Fitting a nanobody to a KTSC domain

A lone histidine sits among the valines and isoleucines of a stranded surface on the KTSC domain-containing protein from Sphingobacteriaceae. That surface was the target for a nanobody, which a script mutated step by step, always working from the current lead. All structures and outcomes here came from a prediction model, and real binding may differ.

Target sequence: MLKEATITLRGKTTTIKYIVVGVDKIDHAIVTWENGERTTFYKGLYGVKNRWETKDMPADLIDLLSEIFEKETPVQMDVDIYG

Starting nanobody: QVQLVESGGGLVQAGGSLRLSCAVSGRTSSINAMGWFRQAPGKEREFVAGILSVLGMTYVADSAKGRFTISRDNAKNSVYLQMDSLKPEDTALYYCAADQGDTGYIRFSADYDYYWGQGTQVTVSS

A model of the two together, with the target as the first chain:
Amino acid sequence: MLKEATITLRGKTTTIKYIVVGVDKIDHAIVTWENGERTTFYKGLYGVKNRWETKDMPADLIDLLSEIFEKETPVQMDVDIYG
Amino acid sequence: QVQLVESGGGLVQAGGSLRLSCAVSGRTSSINAMGWFRQAPGKEREFVAGILSVLGMTYVADSAKGRFTISRDNAKNSVYLQMDSLKPEDTALYYCAADQGDTGYIRFSADYDYYWGQGTQVTVSS
């Protein structure tokens, strides 16, 4: 069952469905928008830690979604502290 | 709370094919992902292929790309691994795995907290 989140951006509120997936140390998030379209965001795509990006998305949306996806990612941040 | 039953393993010659099946029973409504893992003698359990239950997206390990295909039958809560062009290096105990559900995060890795089957042996001879 996909997670749901309600986001507000520029005064508009929308609901997304999403799942965060890790494969071979690559984390990505798959978002289904209200219109049924899907977008995949990749953690660290351009080398920024904990930033989940895709091509041609506004930075404020990227920041908002990155907070949501980081809350789903388990305690691997503790490994970074010790590493 | 979830039971996984693998079948379809066996002995096959190199270049041959096998189809593995995994039937899932119990509390299945929260399963978000299923997959196949394998463990060869003296090696760690490794990811082979995985599938997301709702989205239908699939992931295949580099060692199996172009040779193995994962598919599902949602009505039967079953996952299949079609293995073609088998090599002796594919010899391993193959495990079906299902995520424990109710999270927004799935990891296709052997150390993720899956429900595991007992495994089915695949042996590929020269």

Residues are numbered sequentially along each chain, without an antibody numbering scheme. At the start, the nanobody's third binding loop, CDR3, paired backbone to backbone with target Val20 and Gly22. Its CDR2 lay over target Val21, Ile30 and the histidine, His28, while CDR1 reached target Met1.

The first mutant was N32K/V54D/M57I. Binder Asn32 had hydrogen-bonded to the backbone of target Met1, while Val54 and Met57 rested on target Leu2 and Ile30, respectively. Predicted affinity was higher, and this became the current lead. Asp54 bonded to the backbone of target Met1 and Leu2, Ile57 kept its predecessor's contact, and Lys32 only grazed the surface. An acid may suit the target's positive amino terminus, though that mutation was not tested alone.

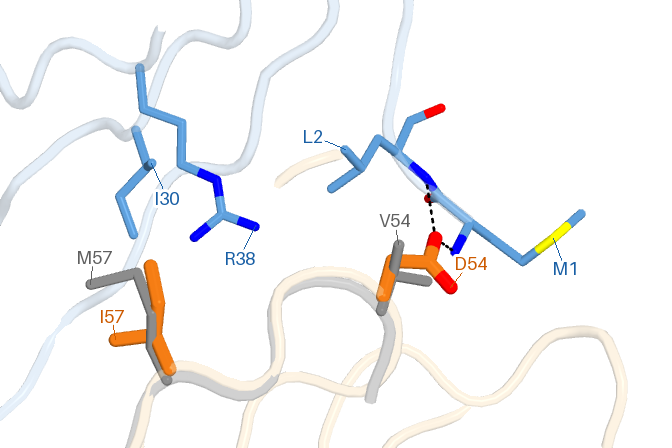
V54D and M57I near target Met1, Leu2 and Ile30, with old side chains gray, new ones orange and target residues blue. Dashes in these pictures mark polar contacts in a single prediction; the text follows the consensus of the predictions, so the two can differ.

Y59W/R107L/F108Y changed binder Tyr59, which hydrogen-bonded to target His28, Arg107, which lay against target Gly22, and Phe108, which covered target Val21 and Val23. Predicted binding was far weaker. The model could not place the nanobody reliably, perhaps because the enlarged aromatics no longer fitted.

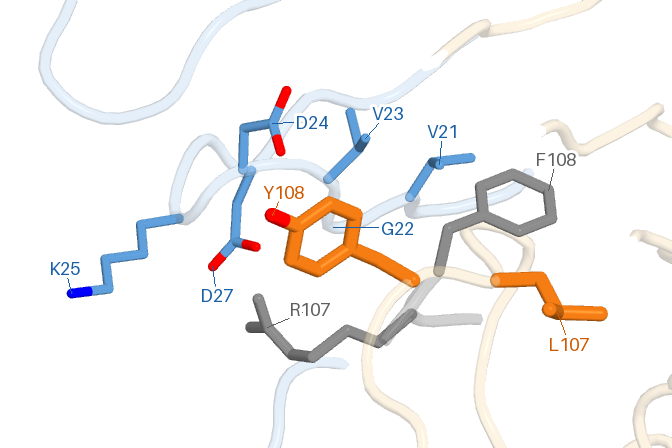
F108Y and R107L overlaid on the earlier pose, beside target Val21, Gly22 and Val23.

In S30D/G104N/I106F, binder Ser30 had brushed target Met1, while Gly104 and Ile106 supplied backbone pairing, the latter also touching target Ile19 and Val21. The combination was computed to be unfavorable. Asn104 added contacts with target Lys3 and Tyr18, but Phe106 lost the side-chain packing, which may have mattered more.

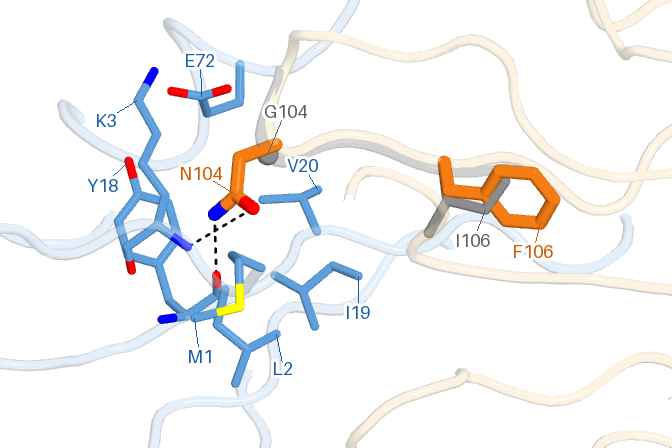
G104N and I106F with target Lys3, Tyr18, Ile19 and Glu72.

S30V/G104E revisited binder Ser30 and Gly104, whose backbone bonded to target Val20 and Glu72. Predicted affinity was lower. Both bonds disappeared, and the new glutamate sat near target Glu72, where like charges probably repelled.

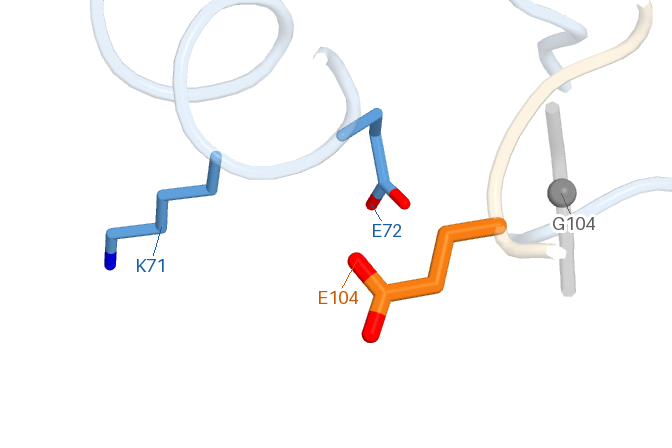
G104E near target Lys71 and Glu72, with the old binder overlaid on the new pose.

Next came L52Y/D54Y/T103N. Binder Leu52 had covered target Ile19 and Val21, Asp54 held the target's amino terminus, and Thr103 skimmed target Lys3 and Glu72. A large predicted loss followed, with no dependable binding arrangement. Two bulky tyrosines may have crowded CDR2.

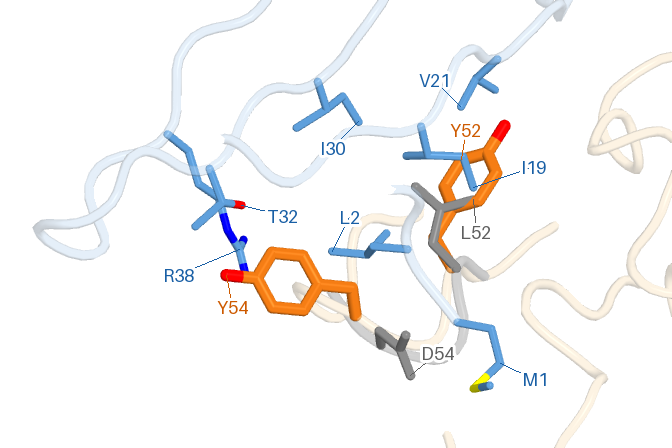
D54Y and L52Y on the earlier pose, near target Met1, Leu2, Ile19 and Val21.

D54R/Y105F/R107N replaced the same binder aspartate, the arginine beside target Gly22, and Tyr105, which nestled against target Val20, Thr73 and Pro74. Predicted affinity was much lower. The nanobody's position became uncertain, so contacts could not separate the charge changes from the missing hydroxyl.

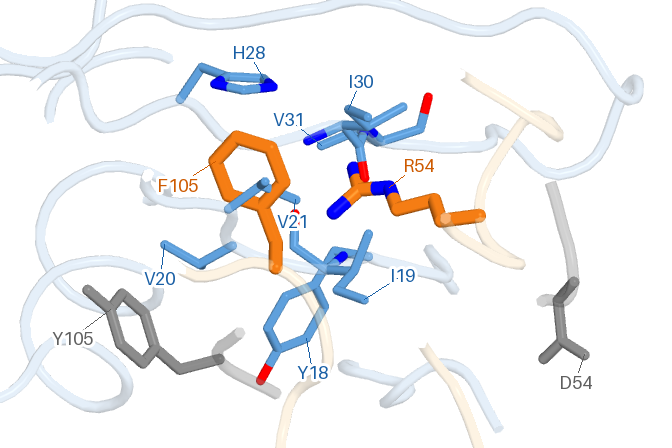
Y105F and D54R on the earlier pose, with target Tyr18 through Val21.

L52I/G101Q/I106V altered binder Leu52 and Ile106, both on target Ile19 and Val21, and Gly101, which had no lasting contact. The result was a predicted gain, and all three mutations entered the current lead. Val106 preserved the packing and backbone bonds, and Ile52 stayed on target Ile19. Binder Lys32 joined it there, while Asp102 formed a salt bridge with target Lys3. Beta-branched side chains favor extended backbones, and these compact ones may have seated the loops better.

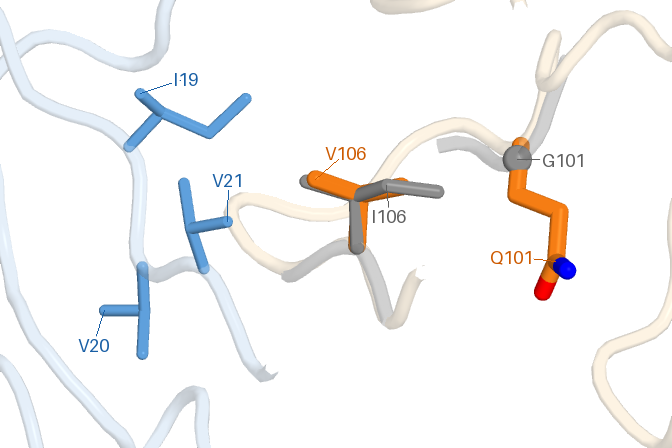
I106V and G101Q with target Ile19, Val20 and Val21.

In I31L/Y105R/F108Y, binder Ile31 had only grazed target Met1, whereas Tyr105 and Phe108 lay against the target's valines. Predicted binding was much weaker. Tyr108 kept the old contacts, but Arg105 gave up target Glu72 and Pro74 while bonding to Thr73. The salt bridge to target Lys3 also went. A flexible arginine may be a poor substitute for a flat ring here.

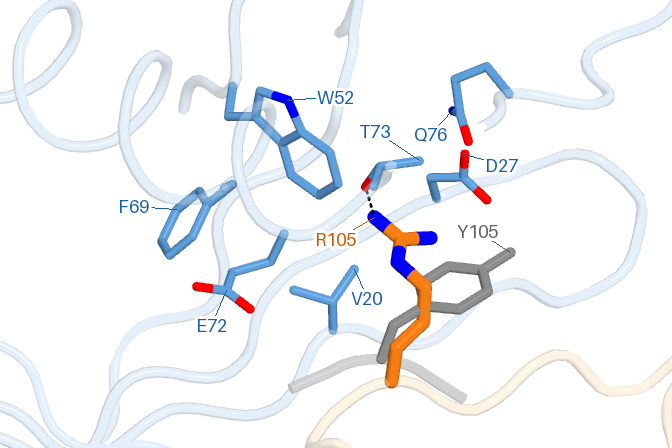
Y105R among target Val20, Asp27, Glu72 and Thr73.

S29G/T103N/F108Y combined that same change over target Val21 and Val23 with mutations at binder Ser29 and Thr103, both marginal contacts. It was computed to be strongly unfavorable. This time Tyr108 lost target Val23, and links to target Lys3 and Glu72 broke. The added hydroxyl may sit poorly on this nonpolar patch, although it was never tested by itself.

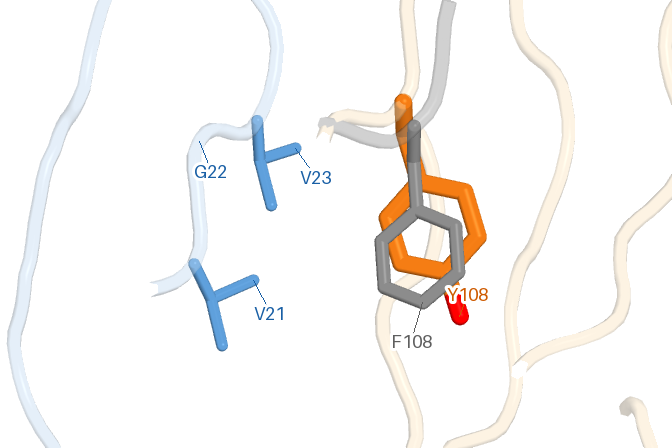
F108Y beside target Val21, Gly22 and Val23.

I52V/F108Q shortened binder Ile52, which touched target Ile19, and exchanged the ring over the target's valines for an amide. Predicted affinity was far lower, and no reliable complex emerged. Reduced hydrophobic coverage was a plausible cause.

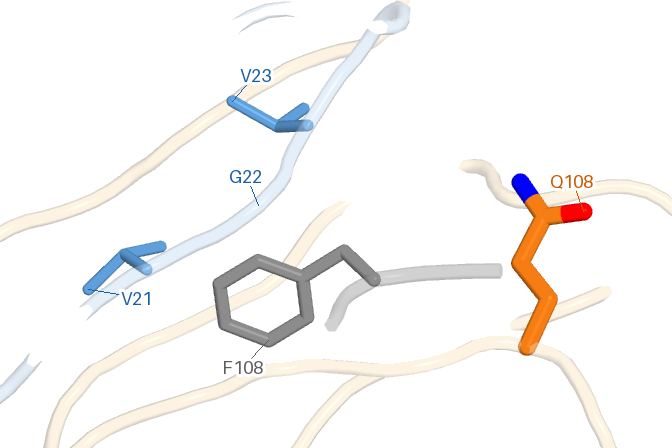
F108Q on the earlier pose, facing target Val21 through Val23.

I52T/Y59F put a polar group beside target Ile19 and removed the binder hydroxyl near target His28. The predicted loss was large. Phe59 still packed against the target, but the hydrogen bond was gone and the nanobody shifted. That bond may have helped fix its orientation.

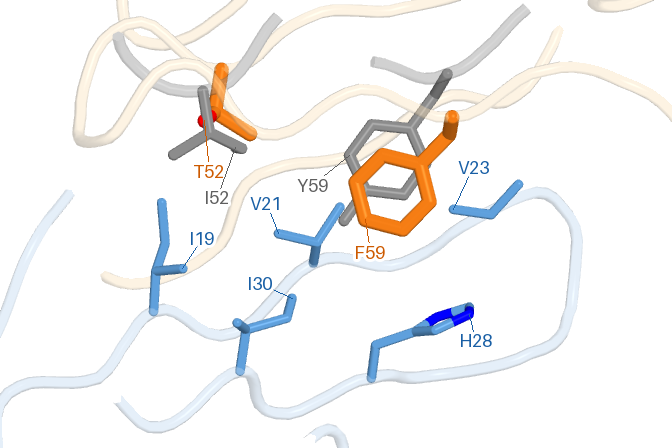
Y59F and I52T with target Ile19, Val21, His28 and Ile30.

With T103V/Y105L, the changes fell on the binder's lightly engaged Thr103 and on Tyr105, which spanned target Val20, Glu72, Thr73 and Pro74. Binding was predicted to be far weaker. Leu105 reached only target Val20, suggesting that hydrophobicity without the ring's reach was insufficient.

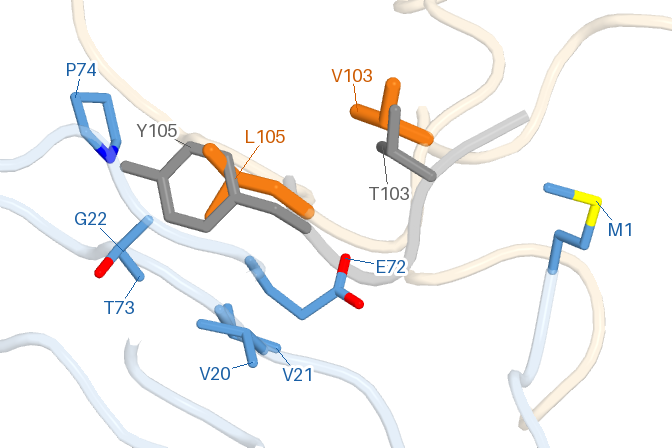
Y105L and T103V near target Met1, Val20, Thr73 and Pro74.

G104Y/V106W/R107Y placed aromatics along the CDR3 stretch lying against target Ile19 through Gly22. This was computed to be highly unfavorable. No trustworthy placement was found, possibly because closely paired backbones left little room for the rings.

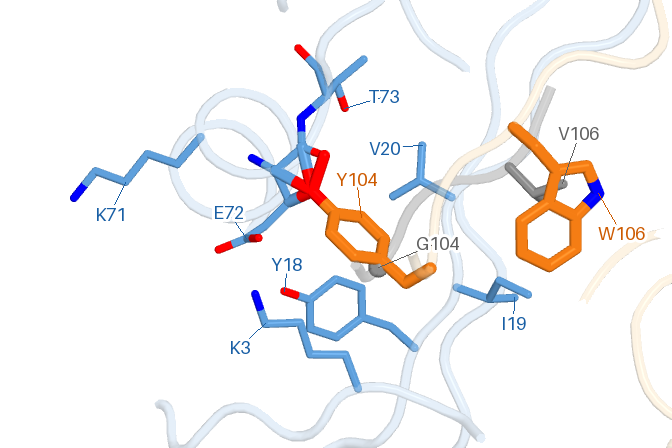
V106W and G104Y with target Tyr18, Ile19, Val20 and Glu72.

S29R/I57Q/Y59V changed binder Ser29 near target Met1, Ile57 on target Ile30, and Tyr59 on target Val21, Val23 and His28. Predicted affinity was much lower, and the complex was too uncertain to interpret. CDR2 had given up nonpolar surface and a hydrogen-bonding group, either of which could have mattered.

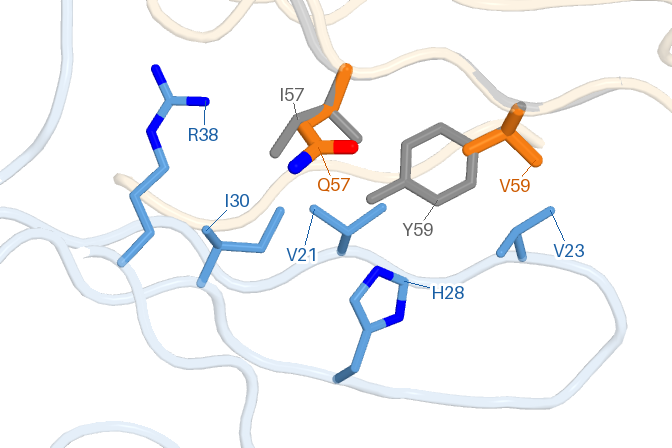
Y59V and I57Q on the earlier pose, near target Val21, His28 and Ile30.

Y59L/T103I/G104S altered the binder's partner for target His28, the peripheral Thr103, and the glycine bonded to target Val20 and Glu72. It brought a large predicted loss. The nanobody moved, and neither Leu59 nor Ser104 retained the earlier hydrogen bonds, which had probably served as anchors.

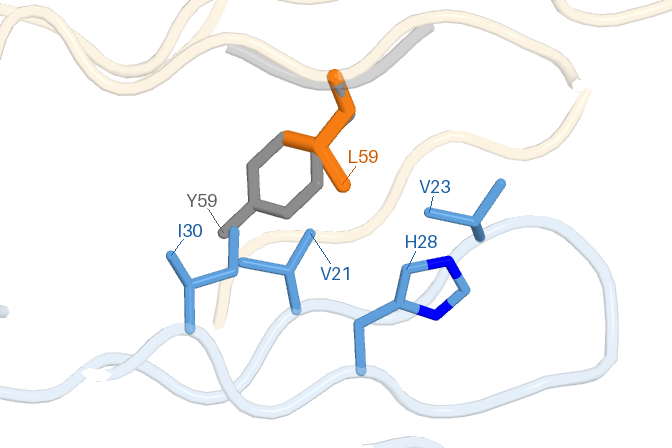
Y59L near target Val21, His28 and Ile30, with the old binder overlaid on the new pose.

S53V/Y114W involved binder Ser53 and Tyr114, neither in regular contact with the target. Predicted binding was stronger, making this the current lead. The new residues made no persistent contact either, so the interface did not explain the gain. An effect on loop shape was one possibility.

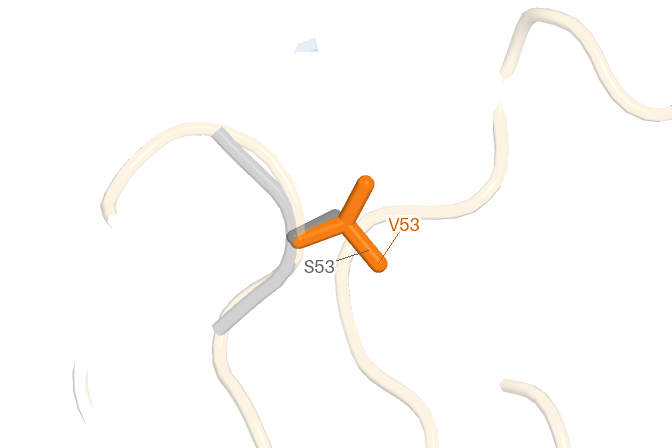
S53V, with no target residue near enough to draw.

In I52R/G104V/R107N, binder Ile52 had covered target Ile19 and Val21, Gly104 paired with target Val20, and Arg107 leaned on target Gly22. Affinity was predicted to be far lower, with no settled position for the nanobody. A charge on the nonpolar patch or crowding at the former glycine could have been responsible.

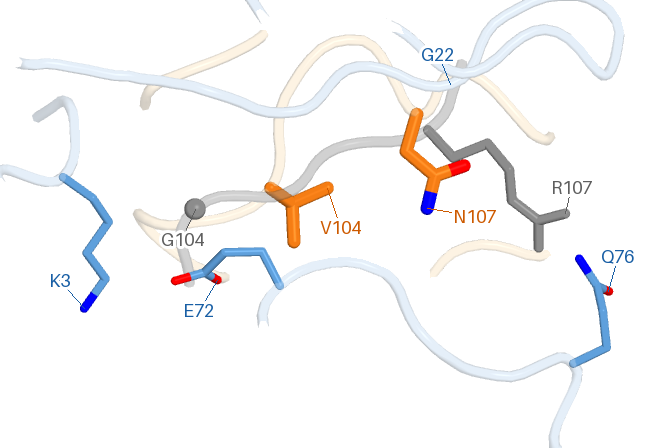
G104V and R107N on the earlier pose, with target Lys3, Gly22 and Glu72.

K32Q/D102Y/R107Q neutralized binder residues that met target Ile19, Lys3 and Gly22, respectively. The mutant was computed to be unfavorable. Both glutamines kept the packing, but Tyr102 traded the salt bridge for contact with target Met1, and the bond to target Glu72 vanished. Losing these polar links was the likely cost.

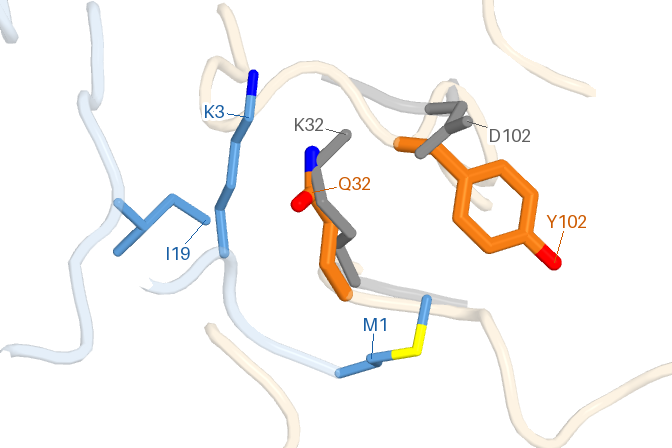
K32Q and D102Y beside target Met1, Lys3 and Ile19.

The best design overall carried N32K/L52I/S53V/V54D/M57I/G101Q/I106V/Y114W. Its interface was modelled with confidence, and its predicted binding was far stronger than at the start.

Final nanobody: QVQLVESGGGLVQAGGSLRLSCAVSGRTSSIKAMGWFRQAPGKEREFVAGIIVDLGITYVADSAKGRFTISRDNAKNSVYLQMDSLKPEDTALYYCAADQQDTGYVRFSADYDWYWGQGTQVTVSS

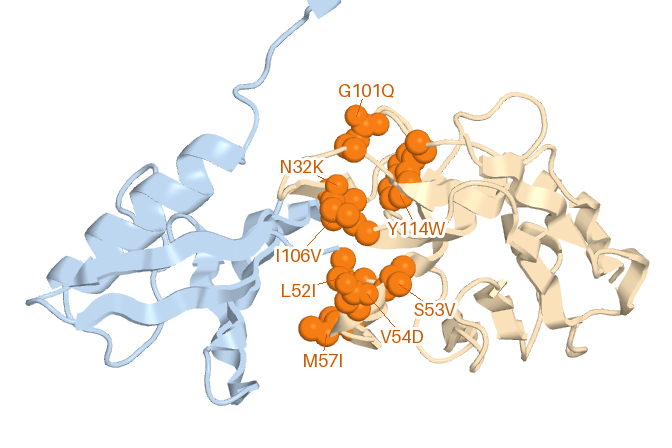
The final complex, with the target pale blue, the binder pale orange and mutated side chains as orange spheres.

For this target, the predictions favored a binder that paired its backbone with target Val20 and Gly22 through positions 104, 106 and 108. The preferred residues were glycine at 104, a compact branched valine at 106 and phenylalanine at 108. Two binder tyrosines completed the core, Tyr105 reaching from target Val20 to Pro74 and Tyr59 bonding to target His28. Around them, the model favored aliphatic residues at binder positions 52, 55 and 57 over target Ile19, Val21 and Ile30, and an acid at 102 facing target Lys3.

The predictions argued against any side chain at binder position 104, large rings at 52 or 106, polar groups on the hydrophobic patch, and even conservative replacements of the aromatics at 59, 105 and 108. Because mutations always came in groups, these preferences were inferred from combinations rather than established one residue at a time.